# Side-chain recognition between a minibinder and RlpA

The target was RlpA, a probable endolytic peptidoglycan transglycosylase from Flavobacterium. Its binding site combined aromatic and charged residues, drawn mostly from loops and strands.

Target sequence: MKTTFLSIALAVSIAVAAQNKQSSPNVDITKEEYTLYMKNAHASYYHDKFNGRKTASGAKFNNSAMTAAHKKFPFGTMLKVTNEINNKFVIVKITDRGPFIKGREIDLTKKAFMKIASNKKSGLVYVTIEILKIK

Starting minibinder, 92 residues: DKLIKLIEKYYKIQKIFKDIEKYVDKMGDEFLKKAKNEKDAEKFEDKMIKYLNKKYEELKKIAGEDTELVAQELNLYWSRFMAKVEKFLKER

The predicted pose of the binder on its target:
């Protein structure tokens, strides 16, 4: 499946622009393409004990980096991960495989998770995952 | 006492992970020997997913408050296996 981005990226760009009633300061949102992948995806995060371990991509894991694990996205894929409850988001790079547990979609580094979490004690958040393209 | 029960809990968990490591290494070797194409890789991935989910359910029964920790430890074995699969797919 080479093409997973239909016209969804255009629709997302229009919605973002509509939410920014006044022009966003110096950011041209039309130059960024987003492809909706999934809504209400289960997201959790890695325990700190995994720092320094080798990921499936061969990279050393760092819980303070902006990276994530996903079952299928190619390593290097950039994702926008948004908590719709508080509208906070992070941009993460896929460097690892997982989670394998049924019903779980993405594991974020602790830093990425804590930037978007509504309840930092819960250990999970449900997110919208979008594929960020650079032309 | 509490300490003895905790030691027995972690010993039991450690024993299960030794079995997991053995299985994952064996399956990784079988993958490298037998897989010929992407379809074979998918079959090995499906088998590994099924095995690790079964082991997660076993571990969940004894891990209590450590359930998320054991889930993350299992992901290291998944990641180890997938490193072999990803290398195979790149070379094909």
């Amino acid at each position: 499946m080479k093409t997973t981005f239909l016209s969804i990226a255009l629709a997302v760009s229009i919605a973002v622009a509509a939410q920014n009633k006044q022009s966003s300061p110096n950011v041209d949102i039309t130059k960024e393409e987003y492809t909706l992948y999934m809504k209400n995806a289960h997201a959790s995060y890695y325990h700190d004990k995994f720092n320094g371990r080798k990921t499936a991509s061969g990279a050393k894991f760092n819980n303070s980096a902006m990276t994530a694990a996903h079952k299928k996205f190619p390593f290097g894929t950039m994702l926008k991960v948004t908590n719709e409850i508080n509208n906070k988001f992070v941009i993460v790079k896929i460097t690892d495989r997982g989670p394998f547990i049924k019903g779980r979609e993405i594991d974020l580094t602790k830093k990425a998770f804590m930037k978007i979490a509504s309840n930092k004690k819960s250990g999970l958040v449900y997110v919208t995952i979008e594929i960020l393209k650079i032309k | 006492d509490k300490l003895i029960k905790l030691i027995e809990k972690y010993y039991k968990i450690q024993k299960i992970f030794k079995d997991i490591e053995k299985y994952v290494d064996k399956m990784g070797d079988e993958f490298l020997k037998k897989a010929k194409n992407e379809k074979d890789a998918e079959k090995f991935e499906d088998k590994m997913i099924k095995y690790l989910n079964k082991k997660y359910e076993e571990l969940k029964k004894i891990a209590g408050e450590d359930t998320e920790l054991v889930a993350q430890e299992l992901n290291l074995y998944w990641s180890r296996f997938m490193a072999k699969v990803e290398k195979f797919l790149k070379e094909r």

Binder helix 2 lay against the target loop bearing F100, I101 and R104, while helix 3 also reached target K49, F50, R53, D96 and R97. All structures and outcomes described here were predicted by computation, and none was checked by experiment. Each design was made from, and compared with, the best so far, called the parent.

## E73N

E73N was predicted to be neutral, and the parent was kept. Binder E73 had formed a salt bridge with target K49, which appeared dispensable, although the new complex could not be modelled with confidence.

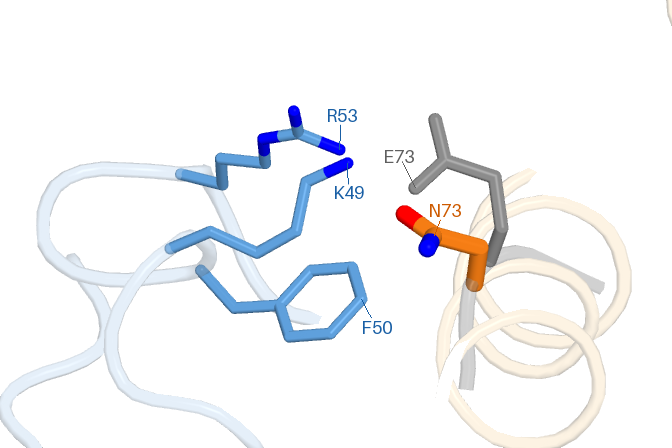
E73N laid onto the parent's pose, with the old side chain gray, the new one orange, and target K49, F50 and R53 blue. Here and below, any dashes link polar atoms that lie close in one sampled model; only those that persist from model to model count as bonds in the text.

## E68L

E68L was inferior by the score. Leucine could not reproduce the salt bridge from binder E68 to target R104, a plausible cost, but the design's placement was too uncertain to confirm this.

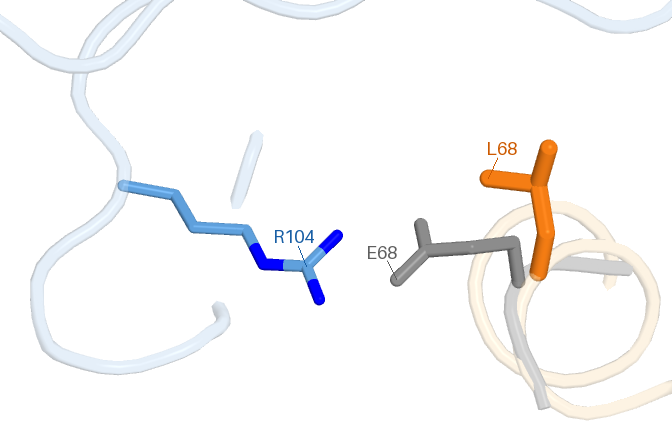
E68L overlaid on the parent's pose beside target R104.

## E73K and M82L

Together, E73K and M82L were predicted to impair binding. One reversed the charge facing target K49; the other replaced a flexible methionine resting on target R97. No reliable pose emerged, and either could have been responsible.

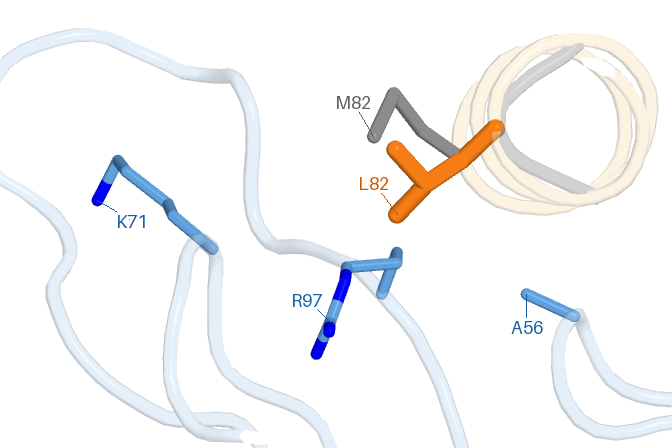
M82L overlaid on the parent's pose near target A56, K71 and R97.

## E68Q and L76V

The E68Q and L76V design scored about level with the parent. It removed the charge paired with target R104 and shortened the side chain against target F50 and R53. Polar glutamine perhaps suited position 68 better than leucine, though the second substitution and an uncertain pose clouded the comparison.

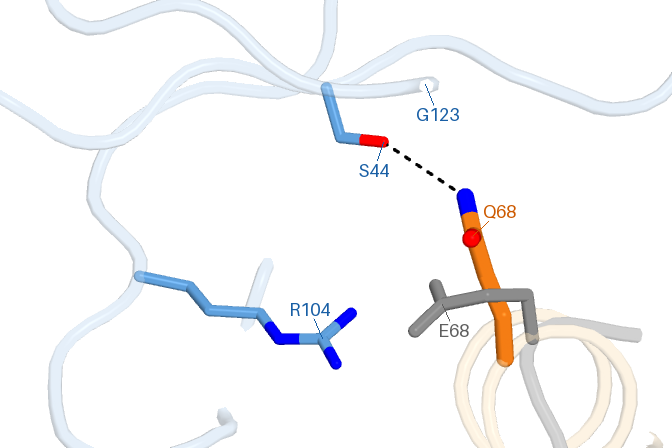
E68Q with target S44, R104 and G123.

## N75D

N75D had little predicted effect. Binder N75 had only grazed target P99, F100 and D107. Aspartate packed against F100 but brought a negative charge near D107, effects that may have cancelled.

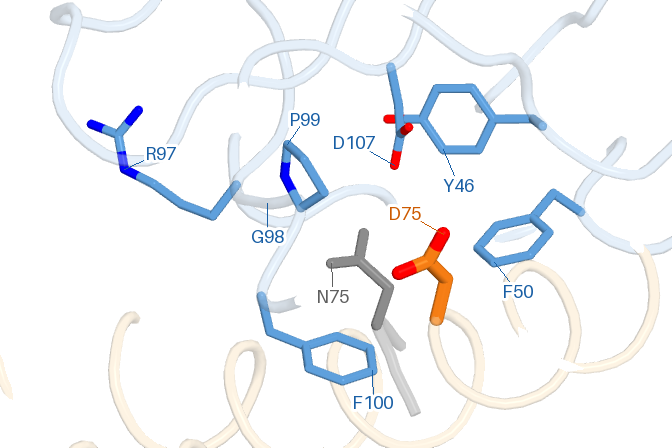
N75D among target Y46, P99, F100 and D107.

## L76F

L76F was predicted to improve binding greatly, and this design became the parent. Leucine had touched target F50 and R53; phenylalanine kept both and reached Y46 and F61 as well. Its broad ring probably filled this aromatic pocket more completely. Nearby, binder Q72 gained packing against target Y46 and a hydrogen bond to the H47 backbone, while binder E73 lost its salt bridge to target K49.

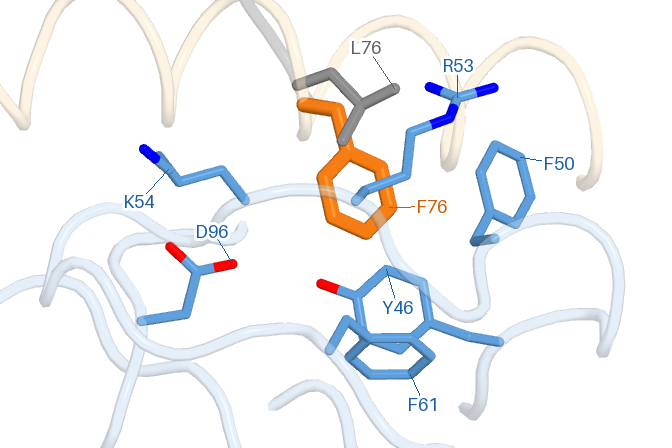
L76F among target Y46, F50, R53 and F61.

## Y56L, E73L, W78G and A83F

The combination of Y56L, E73L, W78G and A83F was far inferior by the score. Binder position 56 lost its hydrogen bond to target R104, and position 73 lost the salt bridge it now made with target R53. Glycine gave up nearly all of tryptophan's packing on target R97 and F100, and may have weakened the helix. Binder F83 added contact with target G58, but no single substitution's effect could be separated.

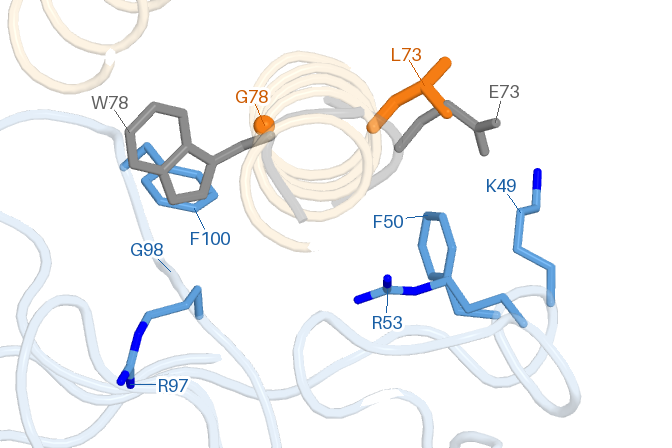
E73L and W78G with target F50, R53, R97 and F100.

## E68L, S79A, A83F and V85I

E68L, S79A, A83F and V85I were jointly predicted to be strongly deleterious. They removed the carboxylate paired with target R104 and the serine hydroxyl bonded to target D96 and the A56 backbone, while adding bulk beside A56. Binder V85 had made no steady contact. Without a dependable pose, lost polar bonds and crowding remained only possible causes.

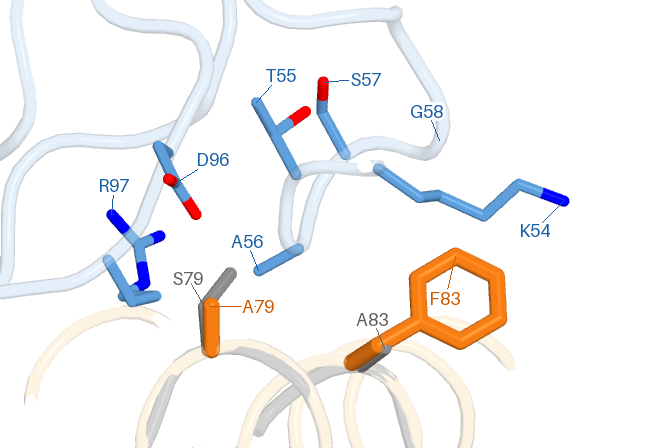
S79A and A83F overlaid on the parent's pose near target A56, G58 and D96.

## N75Q and S79E

Pairing N75Q with S79E was predicted to impair binding severely. Binder Q75 kept a hydrogen bond to the target R97 backbone but lost the one to Y46. Glutamate at 79 forfeited serine's hydrogen bonds and pressed against the like-charged target D96, a likely source of repulsion.

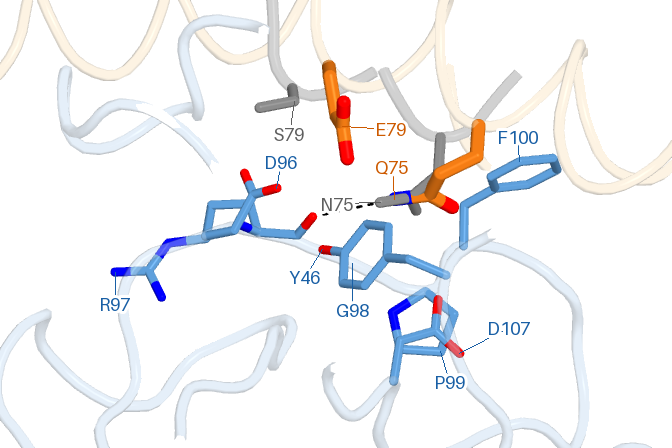
N75Q and S79E with target Y46, D96, R97 and F100.

## N53V and F76E

With N53V and F76E, the design fell far below the parent by the score. Valine lacked the amide that had bonded to the target F100 backbone, and glutamate put a charge where a ring had met target Y46, F50 and F61. Both seemed poor matches, although the new binding geometry was unresolved.

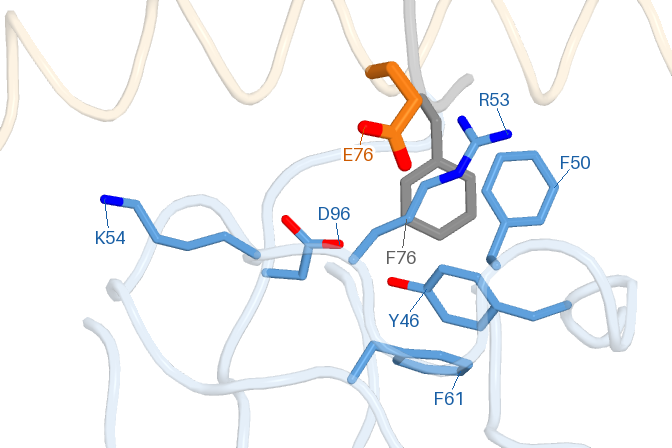
F76E among target Y46, F50, R53 and F61.

## I49W and L69Y

I49W with L69Y was predicted to be highly deleterious. Unlike isoleucine, binder W49 engaged target F100, through packing and a backbone hydrogen bond. Binder Y69 stayed on target H47 but traded F50 for K49, and binder N75 lost its bond to target Y46. These mixed changes did not readily explain so large a decline.

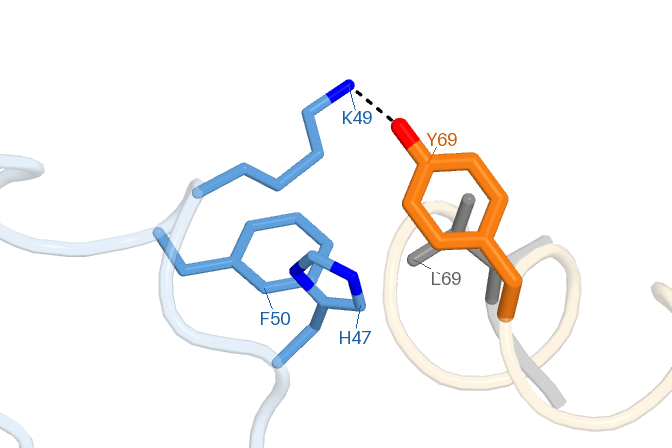
L69Y beside target H47, K49 and F50.

## E68R and F76H

The design carrying E68R and F76H was markedly inferior by the score. Arginine exchanged the salt bridge with target R104 for contacts with target Y45. Histidine, smaller and more polar than phenylalanine, held target F50 and R53 but missed Y46 and F61. Binder Q72 also lost its hydrogen bonds to the target backbone, so the cost may have been shared.

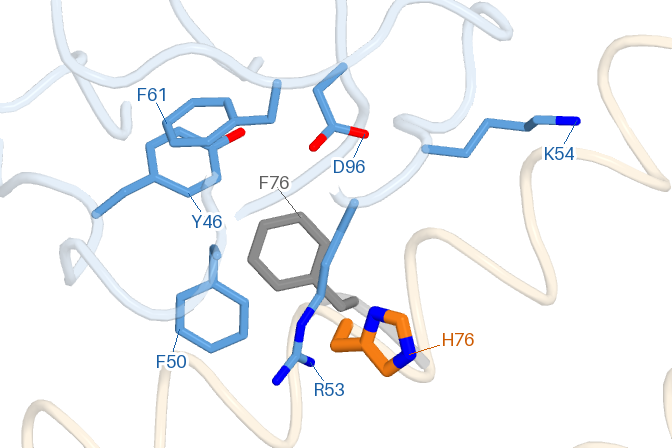
F76H among target Y46, F50, R53 and F61.

## L69T, A71Y, Q72Y and E73M

A large impairment of binding was predicted for L69T, A71Y, Q72Y and E73M. The tyrosines packed extensively, and both hydrogen-bonded to target D107. However, binder positions 69 and 73 largely withdrew from target H47, F50 and R53, and binder N75 lost its bond to the target R97 backbone. The new contacts apparently could not compensate.

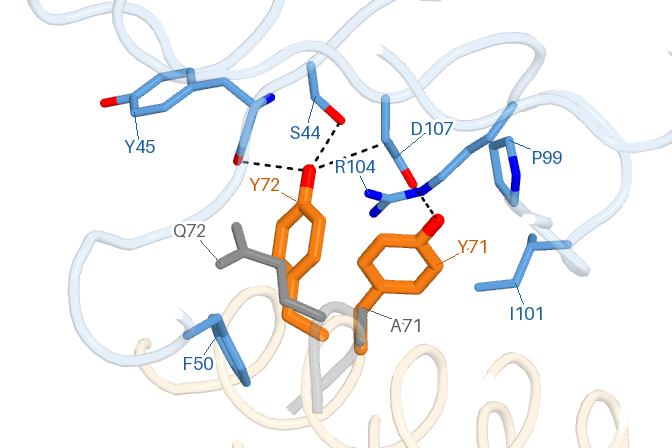
Q72Y and A71Y with target S44, Y45, R104 and D107.

## Q72N and N75Q

Q72N with N75Q was predicted to be beneficial, and both were carried forward. The shorter binder N72 lost a bond to the target Y45 backbone but retained Y46, H47 and F50. The longer Q75 packed against target Y46 instead of hydrogen-bonding to it, and kept its bond to the R97 backbone. Binder S79 and E86 gained packing on target T55 and R97, respectively, suggesting a better-seated helix. The result also pointed to S79E as the likelier liability in the earlier N75Q design.

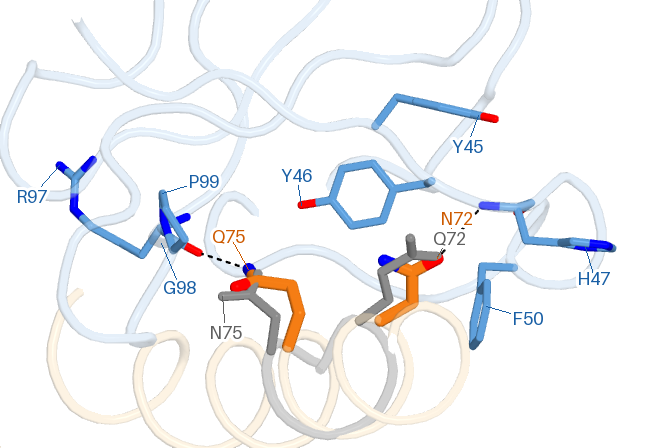
N75Q and Q72N with target Y45, Y46, H47, F50 and R97.

## I20A, Y56L, E68Q and A71E

The design combining I20A, Y56L, E68Q and A71E was superior by the score and became the parent. Binder E71 took over the salt bridge to target R104 and packed on I101, while binder Q68 lay against target Y45 and H47, bonding to the Y45 backbone. Binder L56 gave up tyrosine's bond to R104 but touched target F100 as well as I101; position 20 stayed off the interface. Relocating the acid may have helped, despite binder K60 now lying near the like-charged R104, but the gain belonged to the whole set.

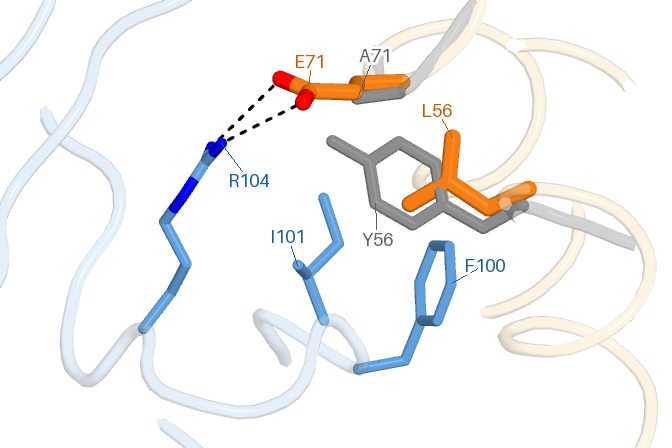
Y56L and A71E with target F100, I101 and R104.

## F17L and K47E

F17L and K47E were predicted to be neutral together and were not retained. Neither binder position made steady target contact before or after, although binder L69 gained packing on target K49.

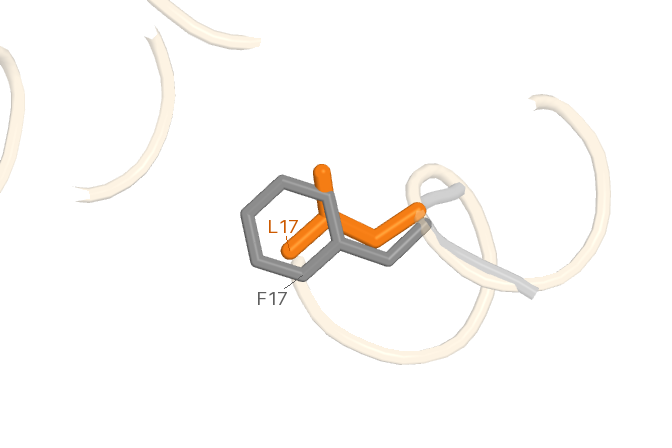
F17L, with no target residue close enough to draw.

## N72L

N72L was predicted to impair binding sharply. Leucine still packed against target Y46 and F50 but could not hydrogen-bond to the H47 backbone. Binder N53, Q75 and S79 also lost contacts with target K102, Y46 and T55, respectively. Because the two side chains are similar in size, the amide's polarity probably mattered, perhaps by holding the helix in position.

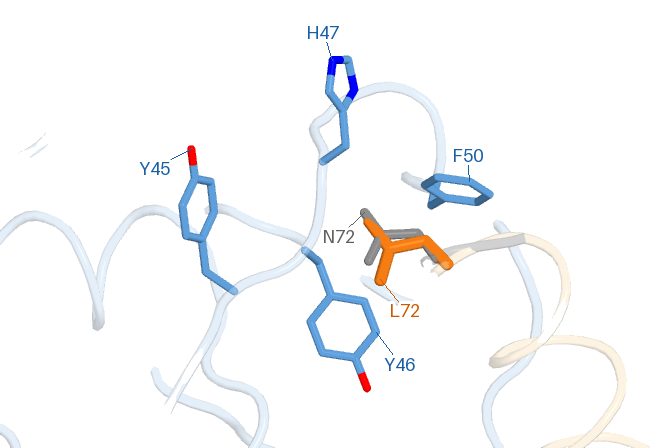
N72L among target Y45, Y46, H47 and F50.

## W78F

W78F left the score essentially unchanged and was not adopted. Phenylalanine preserved packing against target F100 and added R97 and G98, suggesting that either aromatic ring could cover this loop.

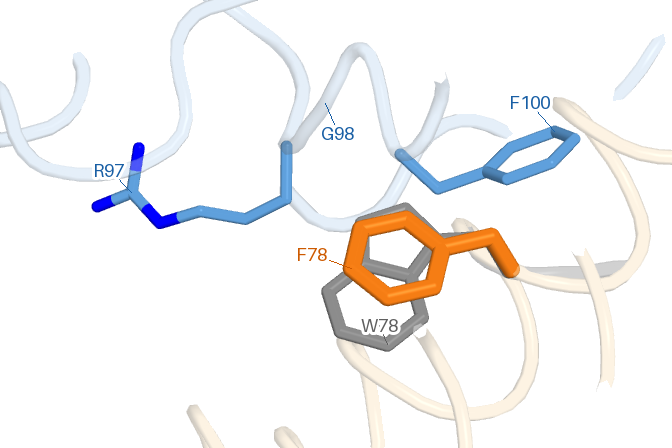
W78F beside target R97, G98 and F100.

## L6K

The prediction for L6K was neutral, and the parent stood. Neither side chain at this position in binder helix 1 engaged the target consistently.

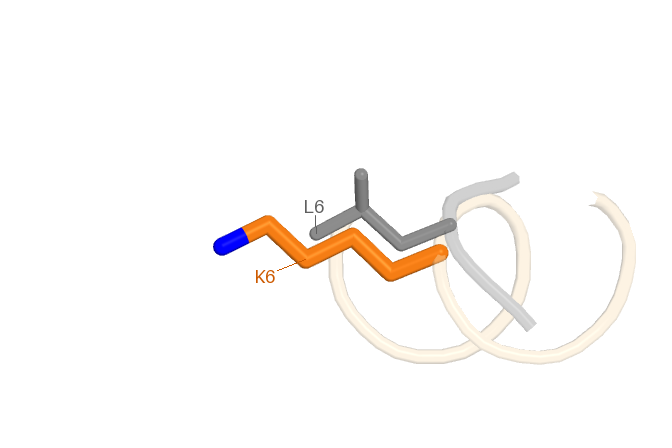
L6K, with no target residue near enough to show.

## The final design

The best design carried I20A, Y56L, E68Q, A71E, Q72N, N75Q and L76F. It was far superior to the start by the score, and its interface was predicted with confidence.

Final sequence: DKLIKLIEKYYKIQKIFKDAEKYVDKMGDEFLKKAKNEKDAEKFEDKMIKYLNKKLEELKKIAGEDTQLVENELQFYWSRFMAKVEKFLKER

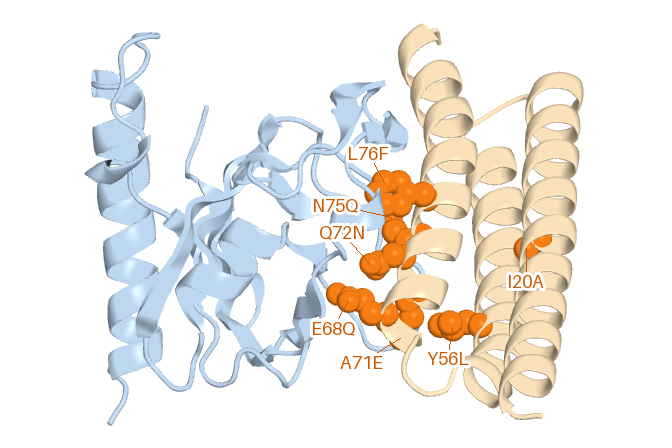
The final complex, with the target pale blue, the binder pale orange and side chains differing from the start as orange spheres.

## What the predictions favored for RlpA

The clearest preference was for phenylalanine at binder position 76, against target Y46, F50, R53 and F61, and an amide at 72, bonded to the target H47 backbone. Asparagine at 72 was favored together with glutamine at 75.

Evidence from combined substitutions was less direct. It supported an acid facing target R104, best placed at binder 71 alongside Q68 and L56; a small hydrogen-bond donor at 79, facing target D96; and leucine at 69, against target H47 and F50. Tryptophan or phenylalanine at 78 covered target F100, whose backbone was held by binder N53.

The predictions disfavored leucine at 72 and, while that position supplied the salt bridge, at 68. They also disfavored combinations that placed glutamate or histidine at 76, glycine at 78, alanine or glutamate at 79, or large aromatic residues at 49, 69, 71, 72 or 83. Added bulk was favored where it filled the aromatic pocket and preserved the neighbouring hydrogen bonds.